User: My antibody Fv covers a strand and nearby loops of the mite group 2 allergen Gly d 2.01 from Glycyphagus domesticus, a surface mixing acidic and hydrophobic side chains.

Target: GKMNFTDCGHNEIKELSVSNCTGNYCVIHRGKPLTLDAKFDANQDTASVGLVLTAIIDGDIAIDIPGLETNACKLMKCPIRKGEHQELIYNIGEIPDATPEIKAKVKAQLIGEHGVLACGWVDGEVQE

Starting Fv: VH: EVTLKESGPALVKPTQTLTLTCTFSGFSLSVSDIGVGWIRQPPGKALEWLANIWPKDEKYYNPSLKNRLTISKDTSKNQVVLTMTNMDPVDTATYYCARVFRKTPFVWGQGTMVTVSS VL: DIQMTQSPSSLSASVGDRVTITCLASEDIKYKLAWYQQKPGKAPKLLIYAVAFRISGVPSRFSGSGSGTDYTLTISSLQPEDFATYYCQQGYRYPITFGGGTKVEIK

Co-folded model of the target and the binder:
């Protein structure tokens, strides 16, 4: 559902949705499917877009989430033009069994040729 | 920014007691999953865990050294102290303190070399 | 106590090589496995937490895998700055234990 995310860019993200979550806090269960849907306005012309998801534990331990698609052009249309309304839909599937049961801030970044295209984060946790 | 720094003597005689202080900044011992630990490394050898201390004063020691180790904290000074009795030349090592998340050292100090000899 | 057996103890490799280091636990450690890099005269640096979770800033050529008792660190294309000693560490039960280390040297 729709998340009350925190912007870490320049308000490019207009709406962020995470499957089976809503509001300010997302509880993710191992073995359940996870889908990310981000709607944003492009701040640059770029032919390539990278996706980075980072978990930040206890305020300062940053861990990159493994096994994810990093080429966002597979999840949205590229190239993009400044000012275009864009949507990224990522069906991540089930999270790995190795994923620790932790509370974290999860930061999602889209990175174009000229810098950060969009940035947002949500507090959450992983449960069984 | 999280930092930790070890301080103490560089040279200790056999049978003496070693006291090492870890001074840290950028965090406090107030979050239940965050602790401070000590790990040592003899020259050219593998890492050996010594002890962990947690905010509620829970303490865990390497059982092979348990009777020789004491760990304590001074939360007002952001310090953790390790005491190791009856030092022997085989205890010659670099001693590290580290910020520990659960049972994993995440952030390490630079280390301090302690030589045990006559 | 959980023993961590790391292999090989040393290896020689060329820039660009794929390098694989293994770590065997004496019992199931439930994915509580970390990997460290250590350069001479420096403190260990955490690379990977919980088998496969790379600390931010660690290059993507470092990857981890495994389950149960068997764990692997892979460097997909060795770079000059990767010549170091690597340690695995279990965080499942006290006492915390490390592998014996793997020294990676330039060929």
């Amino acid at each position: 559902g729709k998340m009350n995310f925190t912007d870490c860019g320049h308000n490019e993200i207009k709406e962020l949705s995470v499957s089976n979550c809503t509001g300010n806090y997302c509880v993710i269960h191992r073995g359940k499917p996870l889908t990310l849907d981000a709607k944003f306005d492009a701040n640059q012309d770029t032919a390539s877009v990278g996706l980075v998801l980072t978990a930040i534990i206890d305020g300062d331990i940053a861990i990159d989430i493994p096994g994810l698609e990093t080429n966002a052009c597979k999840l949205m249309k590229c190239p993009i033009r400044k000012g275009e309304h864009q949507e990224l839909i990522y069906n991540i599937g089930e999270i790995p069994d190795a994923t620790p049961e932790i509370k974290a801030k999860v930061k999602a970044q889209l990175i174009g040729e000229h810098g950060v295209l969009a940035c947002g984060w949500v507090d959450g946790e992983v449960q069984e | 920014e999280v930092t930790l720094k070890e301080s103490g003597p560089a040279l200790v005689k056999p049978t003496q007691t070693l006291t090492l202080t870890c001074t840290f900044s950028g965090f406090s011992l107030s979050v239940s999953d965050i602790g401070v630990g000590w790990i040592r490394q003899p020259p050219g050898k593998a890492l050996e865990w010594l002890a962990n201390i947690w905010p509620k004063d829970e303490k865990y020691y390497n059982p092979s050294l348990k009777n020789r180790l004491t760990i304590s904290k001074d939360t007002s000074k952001n310090q953790v102290v390790l005491t190791m009795t009856n030092m022997d030349p085989v205890d010659t090592a670099t001693y590290y303190c580290a910020r520990v998340f659960r049972k994993t050292p995440f952030v390490w100090g630079q280390g301090t070399m302690v030589t045990v000899s006559s | 106590d959980i023993q961590m057996t790391q292999s090989p103890s040393s290896l020689s490799a060329s820039v660009g090589d794929r390098v694989t280091i293994t770590c065997l636990a004496s019992e199931d450690i439930k994915y509580k496995l970390a990997w460290y890099q250590q350069k001479p005269g420096k403190a260990p640096k955490l690379l990977i937490y919980a088998v496969a979770f790379r600390i931010s800033g660690v290059p993507s050529r470092f990857s981890g895998s495994g389950s149960g008792t068997d764990y692997t660190l892979t460097i997909s294309s060795l770079q000059p700055e990767d010549f170091a000693t690597y340690y695995c560490q279990q965080g499942y039960r006290y006492p915390i234990t490390f592998g014996g280390g793997t020294k990676v040297e330039i060929k």

How do they meet?

Reply: The structures and binding outcomes here are all predictions, with no measurements behind them. HC and LC mark the binder's heavy and light chains, numbered sequentially rather than by an antibody scheme; unprefixed residues are the target's.

HC Arg99 forms a salt bridge with Asp60, while HC Phe101 and HC Phe106 cover Ile61. CDR-L2 pairs backbone to backbone with Ala62 and Asp64 and rests against Pro66 and Pro100.

User: What would you expect LC A52I with LC F53Y to do to binding?

Reply: Probably strengthen it greatly, making this the current lead. LC Ala52 only grazes Pro66, whereas isoleucine fills out against Pro66, Pro96 and Ala98. LC Tyr53 keeps the ring's contacts, adds Ile65 and hydrogen-bonds to Thr99. This trial cannot divide the credit.

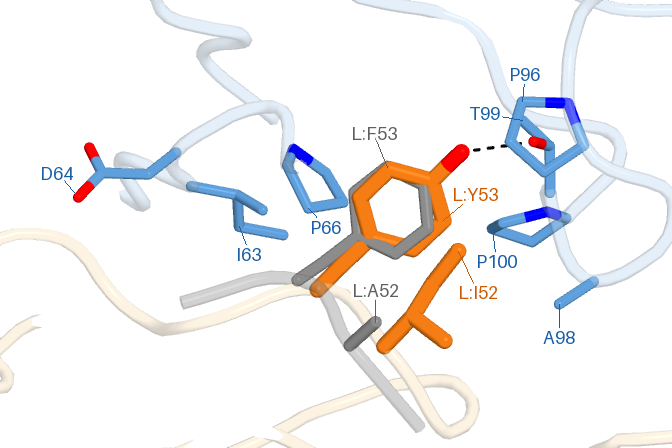
LC F53Y and LC A52I, with old side chains gray, new ones orange, and target residues including Pro66, Pro96 and Thr99 blue. In every panel, a dashed line is a polar contact in that particular model; the text counts only contacts that most of the models share.

User: Would ordering HC F101L give me a better binder?

Reply: Yes, a slightly better one is predicted, and it becomes the current lead. This CDR-H3 leucine still touches Asp58 but gives up Ile57 and Ile102, while HC Phe106 takes over Ile57. The contacts don't explain the gain.

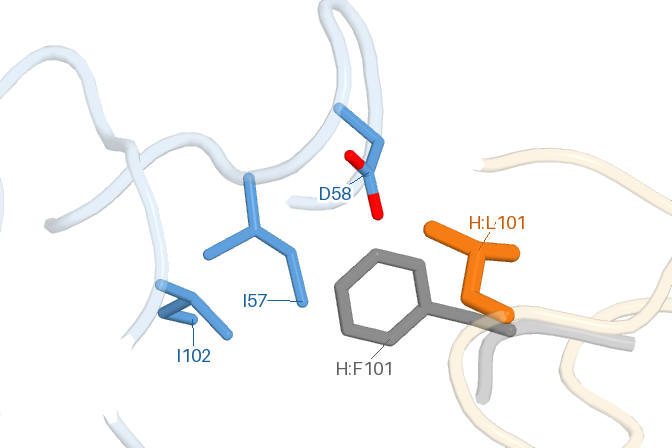
HC F101L beside target Ile57, Asp58 and Ile102.

User: Would you keep or drop HC L101K with LC V51I?

Reply: Drop it; predicted binding suffers badly. HC Leu101 lies against Asp58 and LC Val51 against Ala98, but the variant cannot be placed reliably, so the cause is unclear.

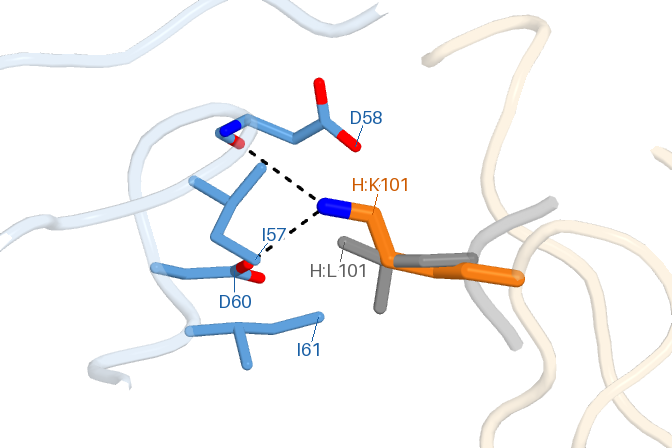
HC L101K near target Ile57, Asp58, Asp60 and Ile61.

User: What should HC D33Y do to binding, if anything?

Reply: Probably weaken it. The CDR-H1 aspartate has no stable contact, while tyrosine leans on Asp58 and bonds to its backbone. However, packing on Ile57, Pro100 and Ile102 is lost elsewhere, which may outweigh that.

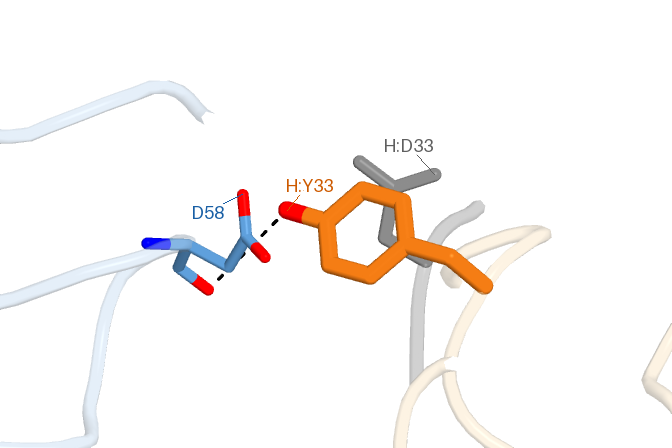
HC D33Y beside target Asp58.

User: Would HC R102Q with LC V51A get me a better binder?

Reply: No, an equivalent one is expected, so the current lead stays. Glutamine touches Ile102 as arginine does and adds a bond to the Glu101 backbone. Polar contacts to Asp58 appear elsewhere, but LC Ala51 no longer reaches Ala98. Gains and losses may cancel.

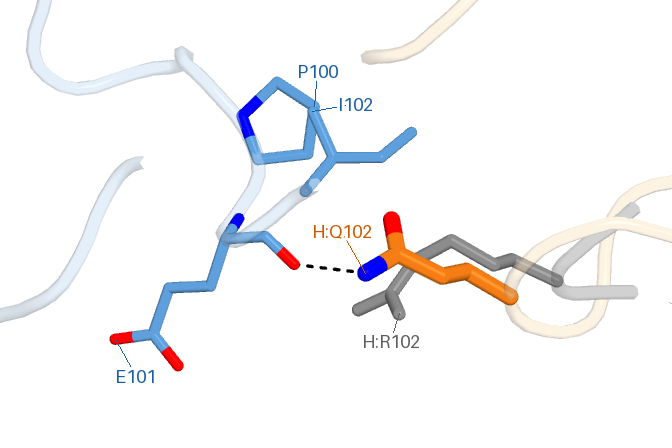
HC R102Q near target Pro100, Glu101 and Ile102.

User: Should I keep LC I55L with LC I96L?

Reply: Either way; computed binding hardly shifts, and the current lead stands. LC Leu55 settles onto Ile63, which isoleucine only brushes, while LC position 96 in CDR-L3 makes no lasting contact in either form.

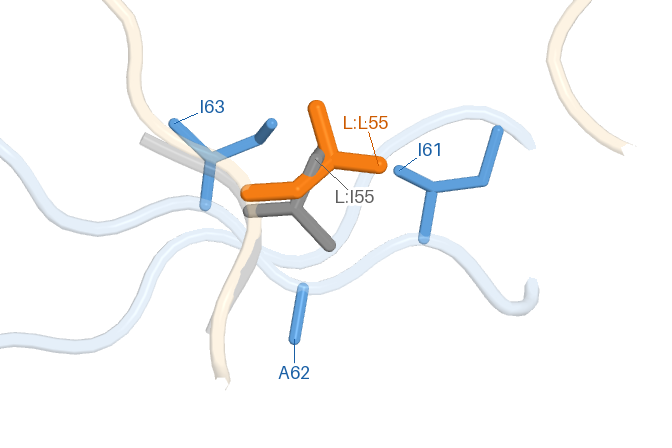
LC I55L beside target Ile61, Ala62 and Ile63.

User: How would you expect HC R99W to affect binding?

Reply: Probably strengthen it slightly, so it joins the current lead. Tryptophan gives up the Asp60 salt bridge, keeps Ile61 and lies against Asp58. Its broad ring may compensate for the lost charge pair.

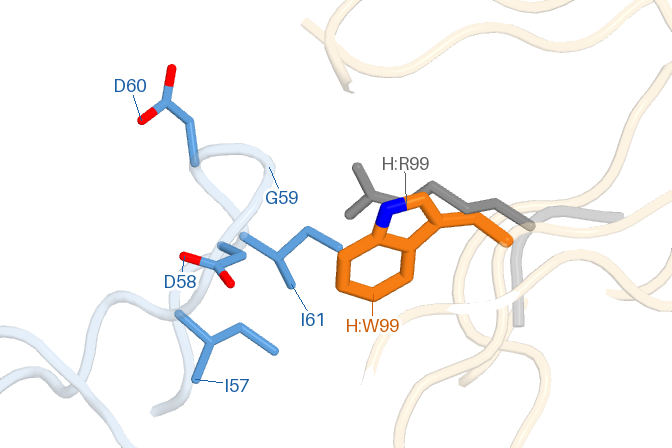
HC R99W with target Ile57 through Ile61.

User: Would ordering HC I34H with LC S56Y improve on that?

Reply: No, a far worse binder is predicted. In the current lead, HC Ile34 touches Asp58, and LC Ser56 hydrogen-bonds to Ala62 and Asp64. The variant has no trustworthy docked arrangement, so neither edit can be singled out.

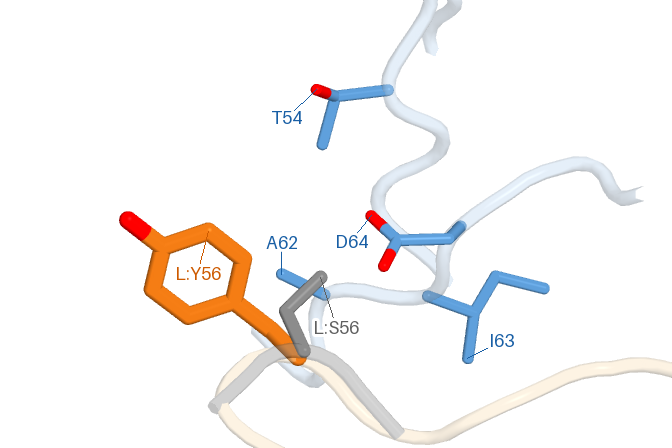
LC S56Y near target Thr54, Ala62 and Asp64.

User: Keep or drop HC W99R with LC I55Q?

Reply: Drop it; modelled binding falls sharply. Arginine regains the Asp60 salt bridge, but LC Gln55 loses the packing on Ile63, and neighbouring LC Ser56 loses hydrogen bonds to Ala62 and Asp64. Since tryptophan's advantage is slight, the glutamine is the likelier cause.

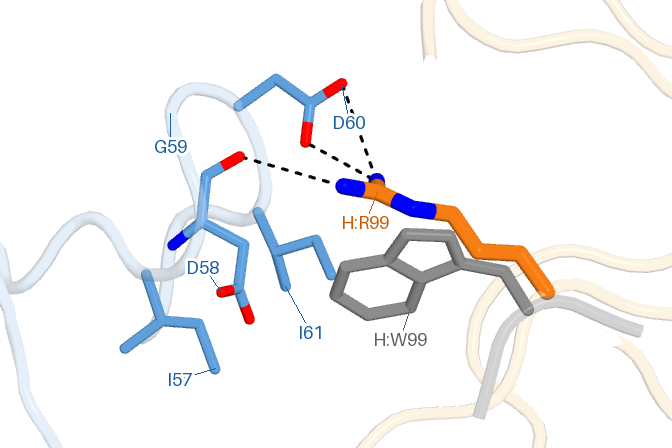
HC W99R near target Asp58, Asp60 and Ile61.

User: What would HC L29R with HC W99R do to binding?

Reply: Probably strengthen it, and both enter the current lead. HC Leu29 in CDR-H1 has no stable contact, whereas arginine there bonds to both the backbone and carboxylate of Asp58. HC Arg99 replaces the tryptophan's packing on Asp58 with a backbone bond and salt bridges to Asp58 and Asp60. Positive charge at these positions appears to suit the acidic turn.

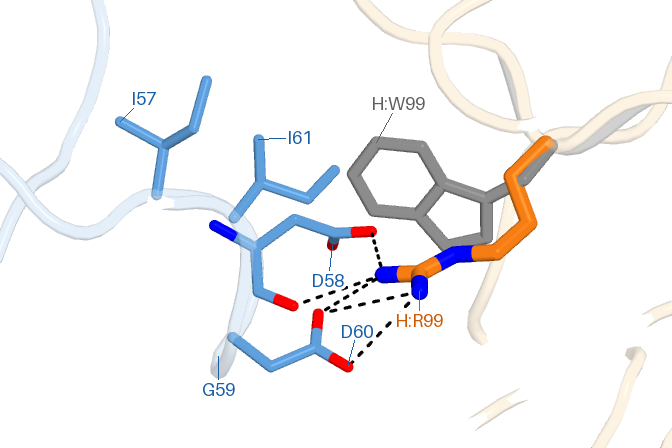
HC W99R with target Ile57 through Ile61.

User: Would LC Y49I with LC S56H give me a better binder?

Reply: Yes, slightly better by prediction, and both carry forward. The framework tyrosine's contact with Pro100 goes, and isoleucine only skims Ile63. LC His56 loses some of serine's hydrogen bonds, but keeps the Ala62 backbone pairing and the bond to Asp64, against which it now also rests. Which edit helps is unclear.

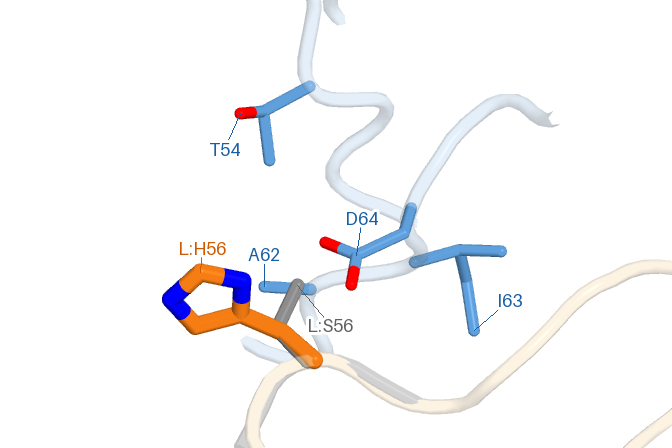
LC S56H near target Ala62, Ile63 and Asp64.

User: Would you keep the HC R29L variant?

Reply: Drop it; predicted binding suffers. Leucine loses the arginine's hold on Asp58, and HC Arg99 lets go of Asp58 too. This lone edit shows that HC Arg29 contributes, perhaps partly by steadying the turn.

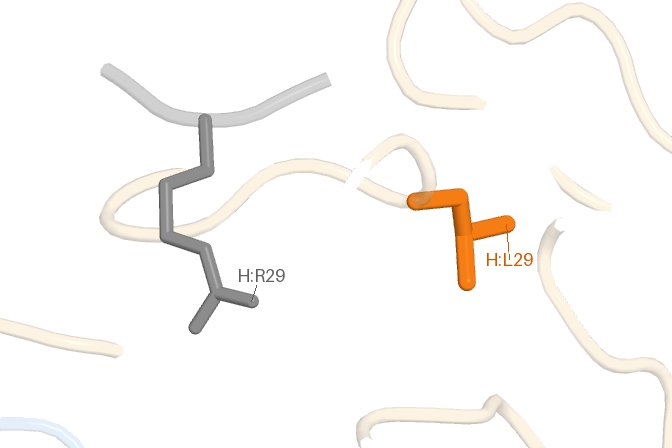
HC R29L, with the old binder laid onto the new pose and no target residue close enough to draw.

User: What do you expect LC Y53F to do to binding?

Reply: Probably nothing, so tyrosine stays. Phenylalanine loses Ile65 and the Thr99 hydrogen bond but still covers Ile63, Pro66, Thr99 and Pro100. The hydroxyl seems dispensable, which points to LC A52I as the main source of the first trial's gain.

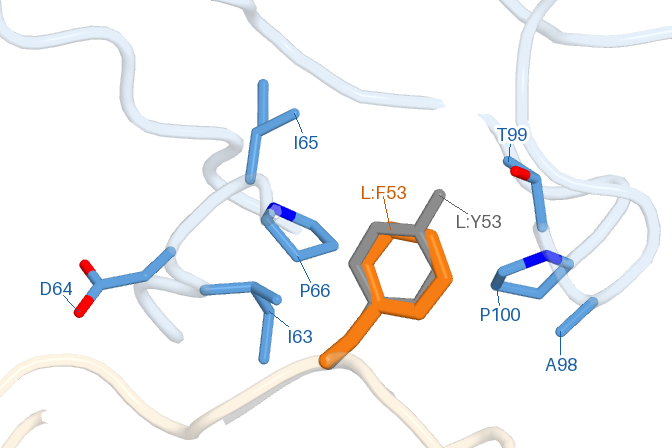
LC Y53F among target Ile63, Ile65, Pro66, Thr99 and Pro100.

User: Would ordering HC R102S get me something better?

Reply: No, an equivalent binder is predicted, leaving the current lead unchanged. Serine loses the Glu101 backbone bond and scarcely reaches Ile102, so those contacts apparently matter little.

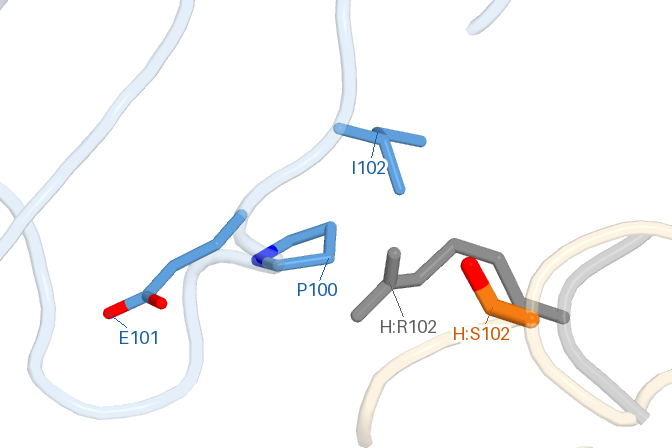
HC R102S near target Pro100, Glu101 and Ile102.

User: Do I keep or drop HC F106T with LC H56M?

Reply: Drop it; computed binding weakens. Threonine keeps Ile61 but loses Ile57. Methionine retains the Ala62 pairing and reaches Thr54, but loses Asp64. HC Arg29 and HC Arg99 also lose their salt bridges to Asp58. Either edit could be responsible.

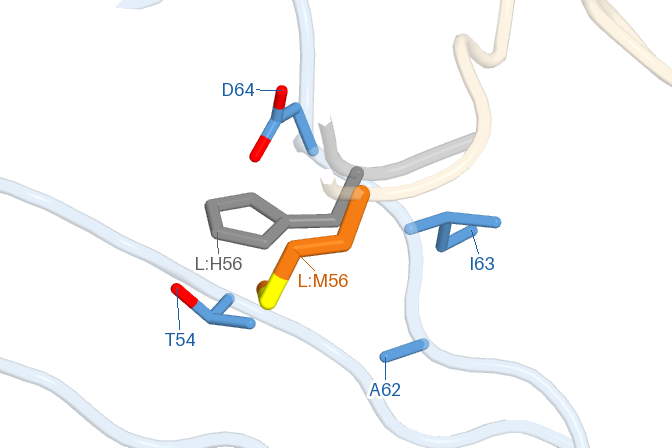
LC H56M near target Thr54, Ala62 and Asp64.

User: What might HC R102N with LC I49L do to binding?

Reply: Probably nothing, so neither is adopted. Asparagine gives up the Glu101 backbone bond and only grazes that loop, while LC Leu49 sits more firmly on Ile63. Both positions look tolerant.

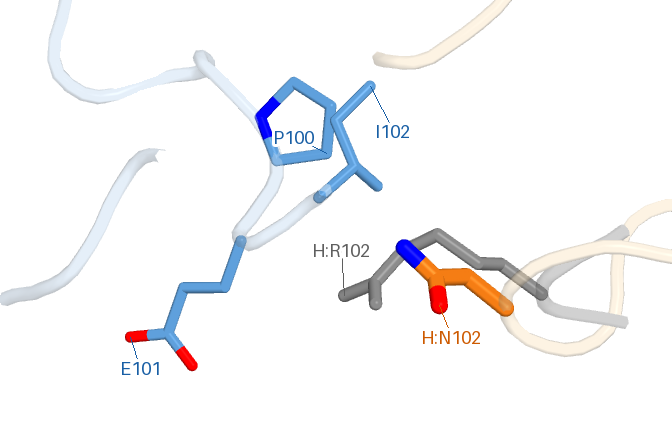
HC R102N beside target Pro100, Glu101 and Ile102.

User: Would LC I52A with LC I55Q make a better binder?

Reply: No, a worse one is expected. Alanine gives up Pro96 and Ala98 and hardly reaches Pro66. That lost packing is a plausible cause, though LC Gln55 may share the blame, even while touching Ile63 more than isoleucine does here.

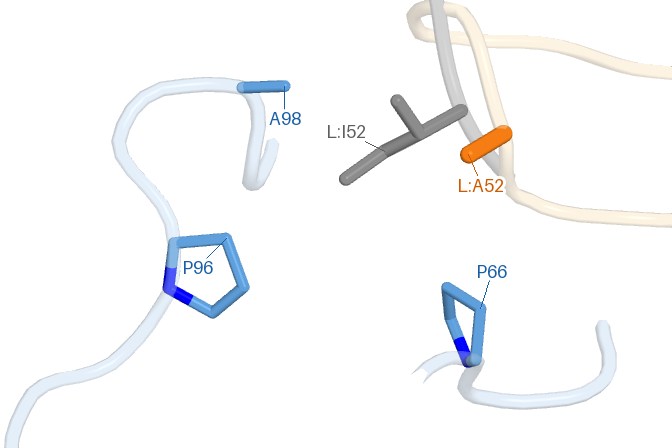
LC I52A beside target Pro66, Pro96 and Ala98.

User: Would you keep HC I34M with LC H56S?

Reply: Either way; predicted binding holds level, and the current lead remains. Neither side chain at HC position 34 makes steady contact. Serine trades histidine's packing on Asp64 for bonds to the Ala62 and Ile63 backbone, apparently an even exchange.

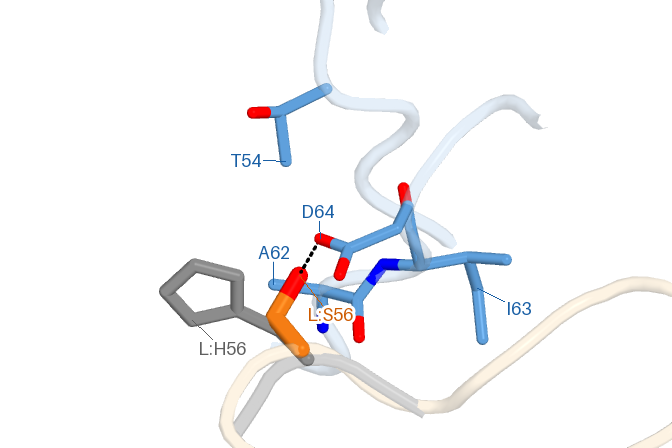
LC H56S near target Ala62, Ile63 and Asp64.

User: Which design is best overall?

Reply: The one carrying HC L29R, HC F101L, LC Y49I, LC A52I, LC F53Y and LC S56H. It is predicted to bind far better than the start, with a confidently modelled interface.

Final Fv: VH: EVTLKESGPALVKPTQTLTLTCTFSGFSRSVSDIGVGWIRQPPGKALEWLANIWPKDEKYYNPSLKNRLTISKDTSKNQVVLTMTNMDPVDTATYYCARVLRKTPFVWGQGTMVTVSS VL: DIQMTQSPSSLSASVGDRVTITCLASEDIKYKLAWYQQKPGKAPKLLIIAVIYRIHGVPSRFSGSGSGTDYTLTISSLQPEDFATYYCQQGYRYPITFGGGTKVEIK

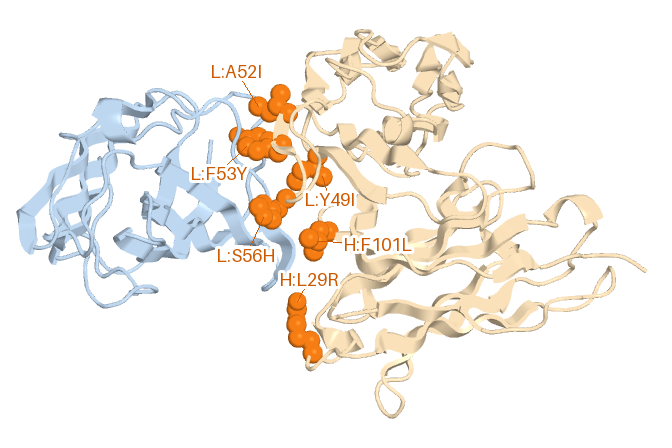
The final complex, with the target pale blue, the binder pale orange and side chains that differ from the start as orange spheres.

User: What does this target want from a binder?

Reply: The predictions favor arginines at HC positions 29 and 99 facing Asp58 and Asp60, with hydrophobic HC Leu101 and HC Phe106 covering nearby Ile57 and Ile61. In CDR-L2, they favor LC Ile52 against the nonpolar patch of Pro66, Pro96 and Ala98, and either tyrosine or phenylalanine at LC position 53. Backbone pairing runs through LC positions 54 and 56, with serine or histidine at the latter also bonding to Asp64. HC position 102 and LC position 49 appear forgiving.

They disfavor tyrosine at HC position 33 and a return to leucine at HC position 29. Variants with LC Gln55, LC Tyr56, LC Met56, LC Ile51, HC His34, HC Lys101 or HC Thr106 also fare poorly, though each comes with a second edit, so these are risks rather than isolated causes.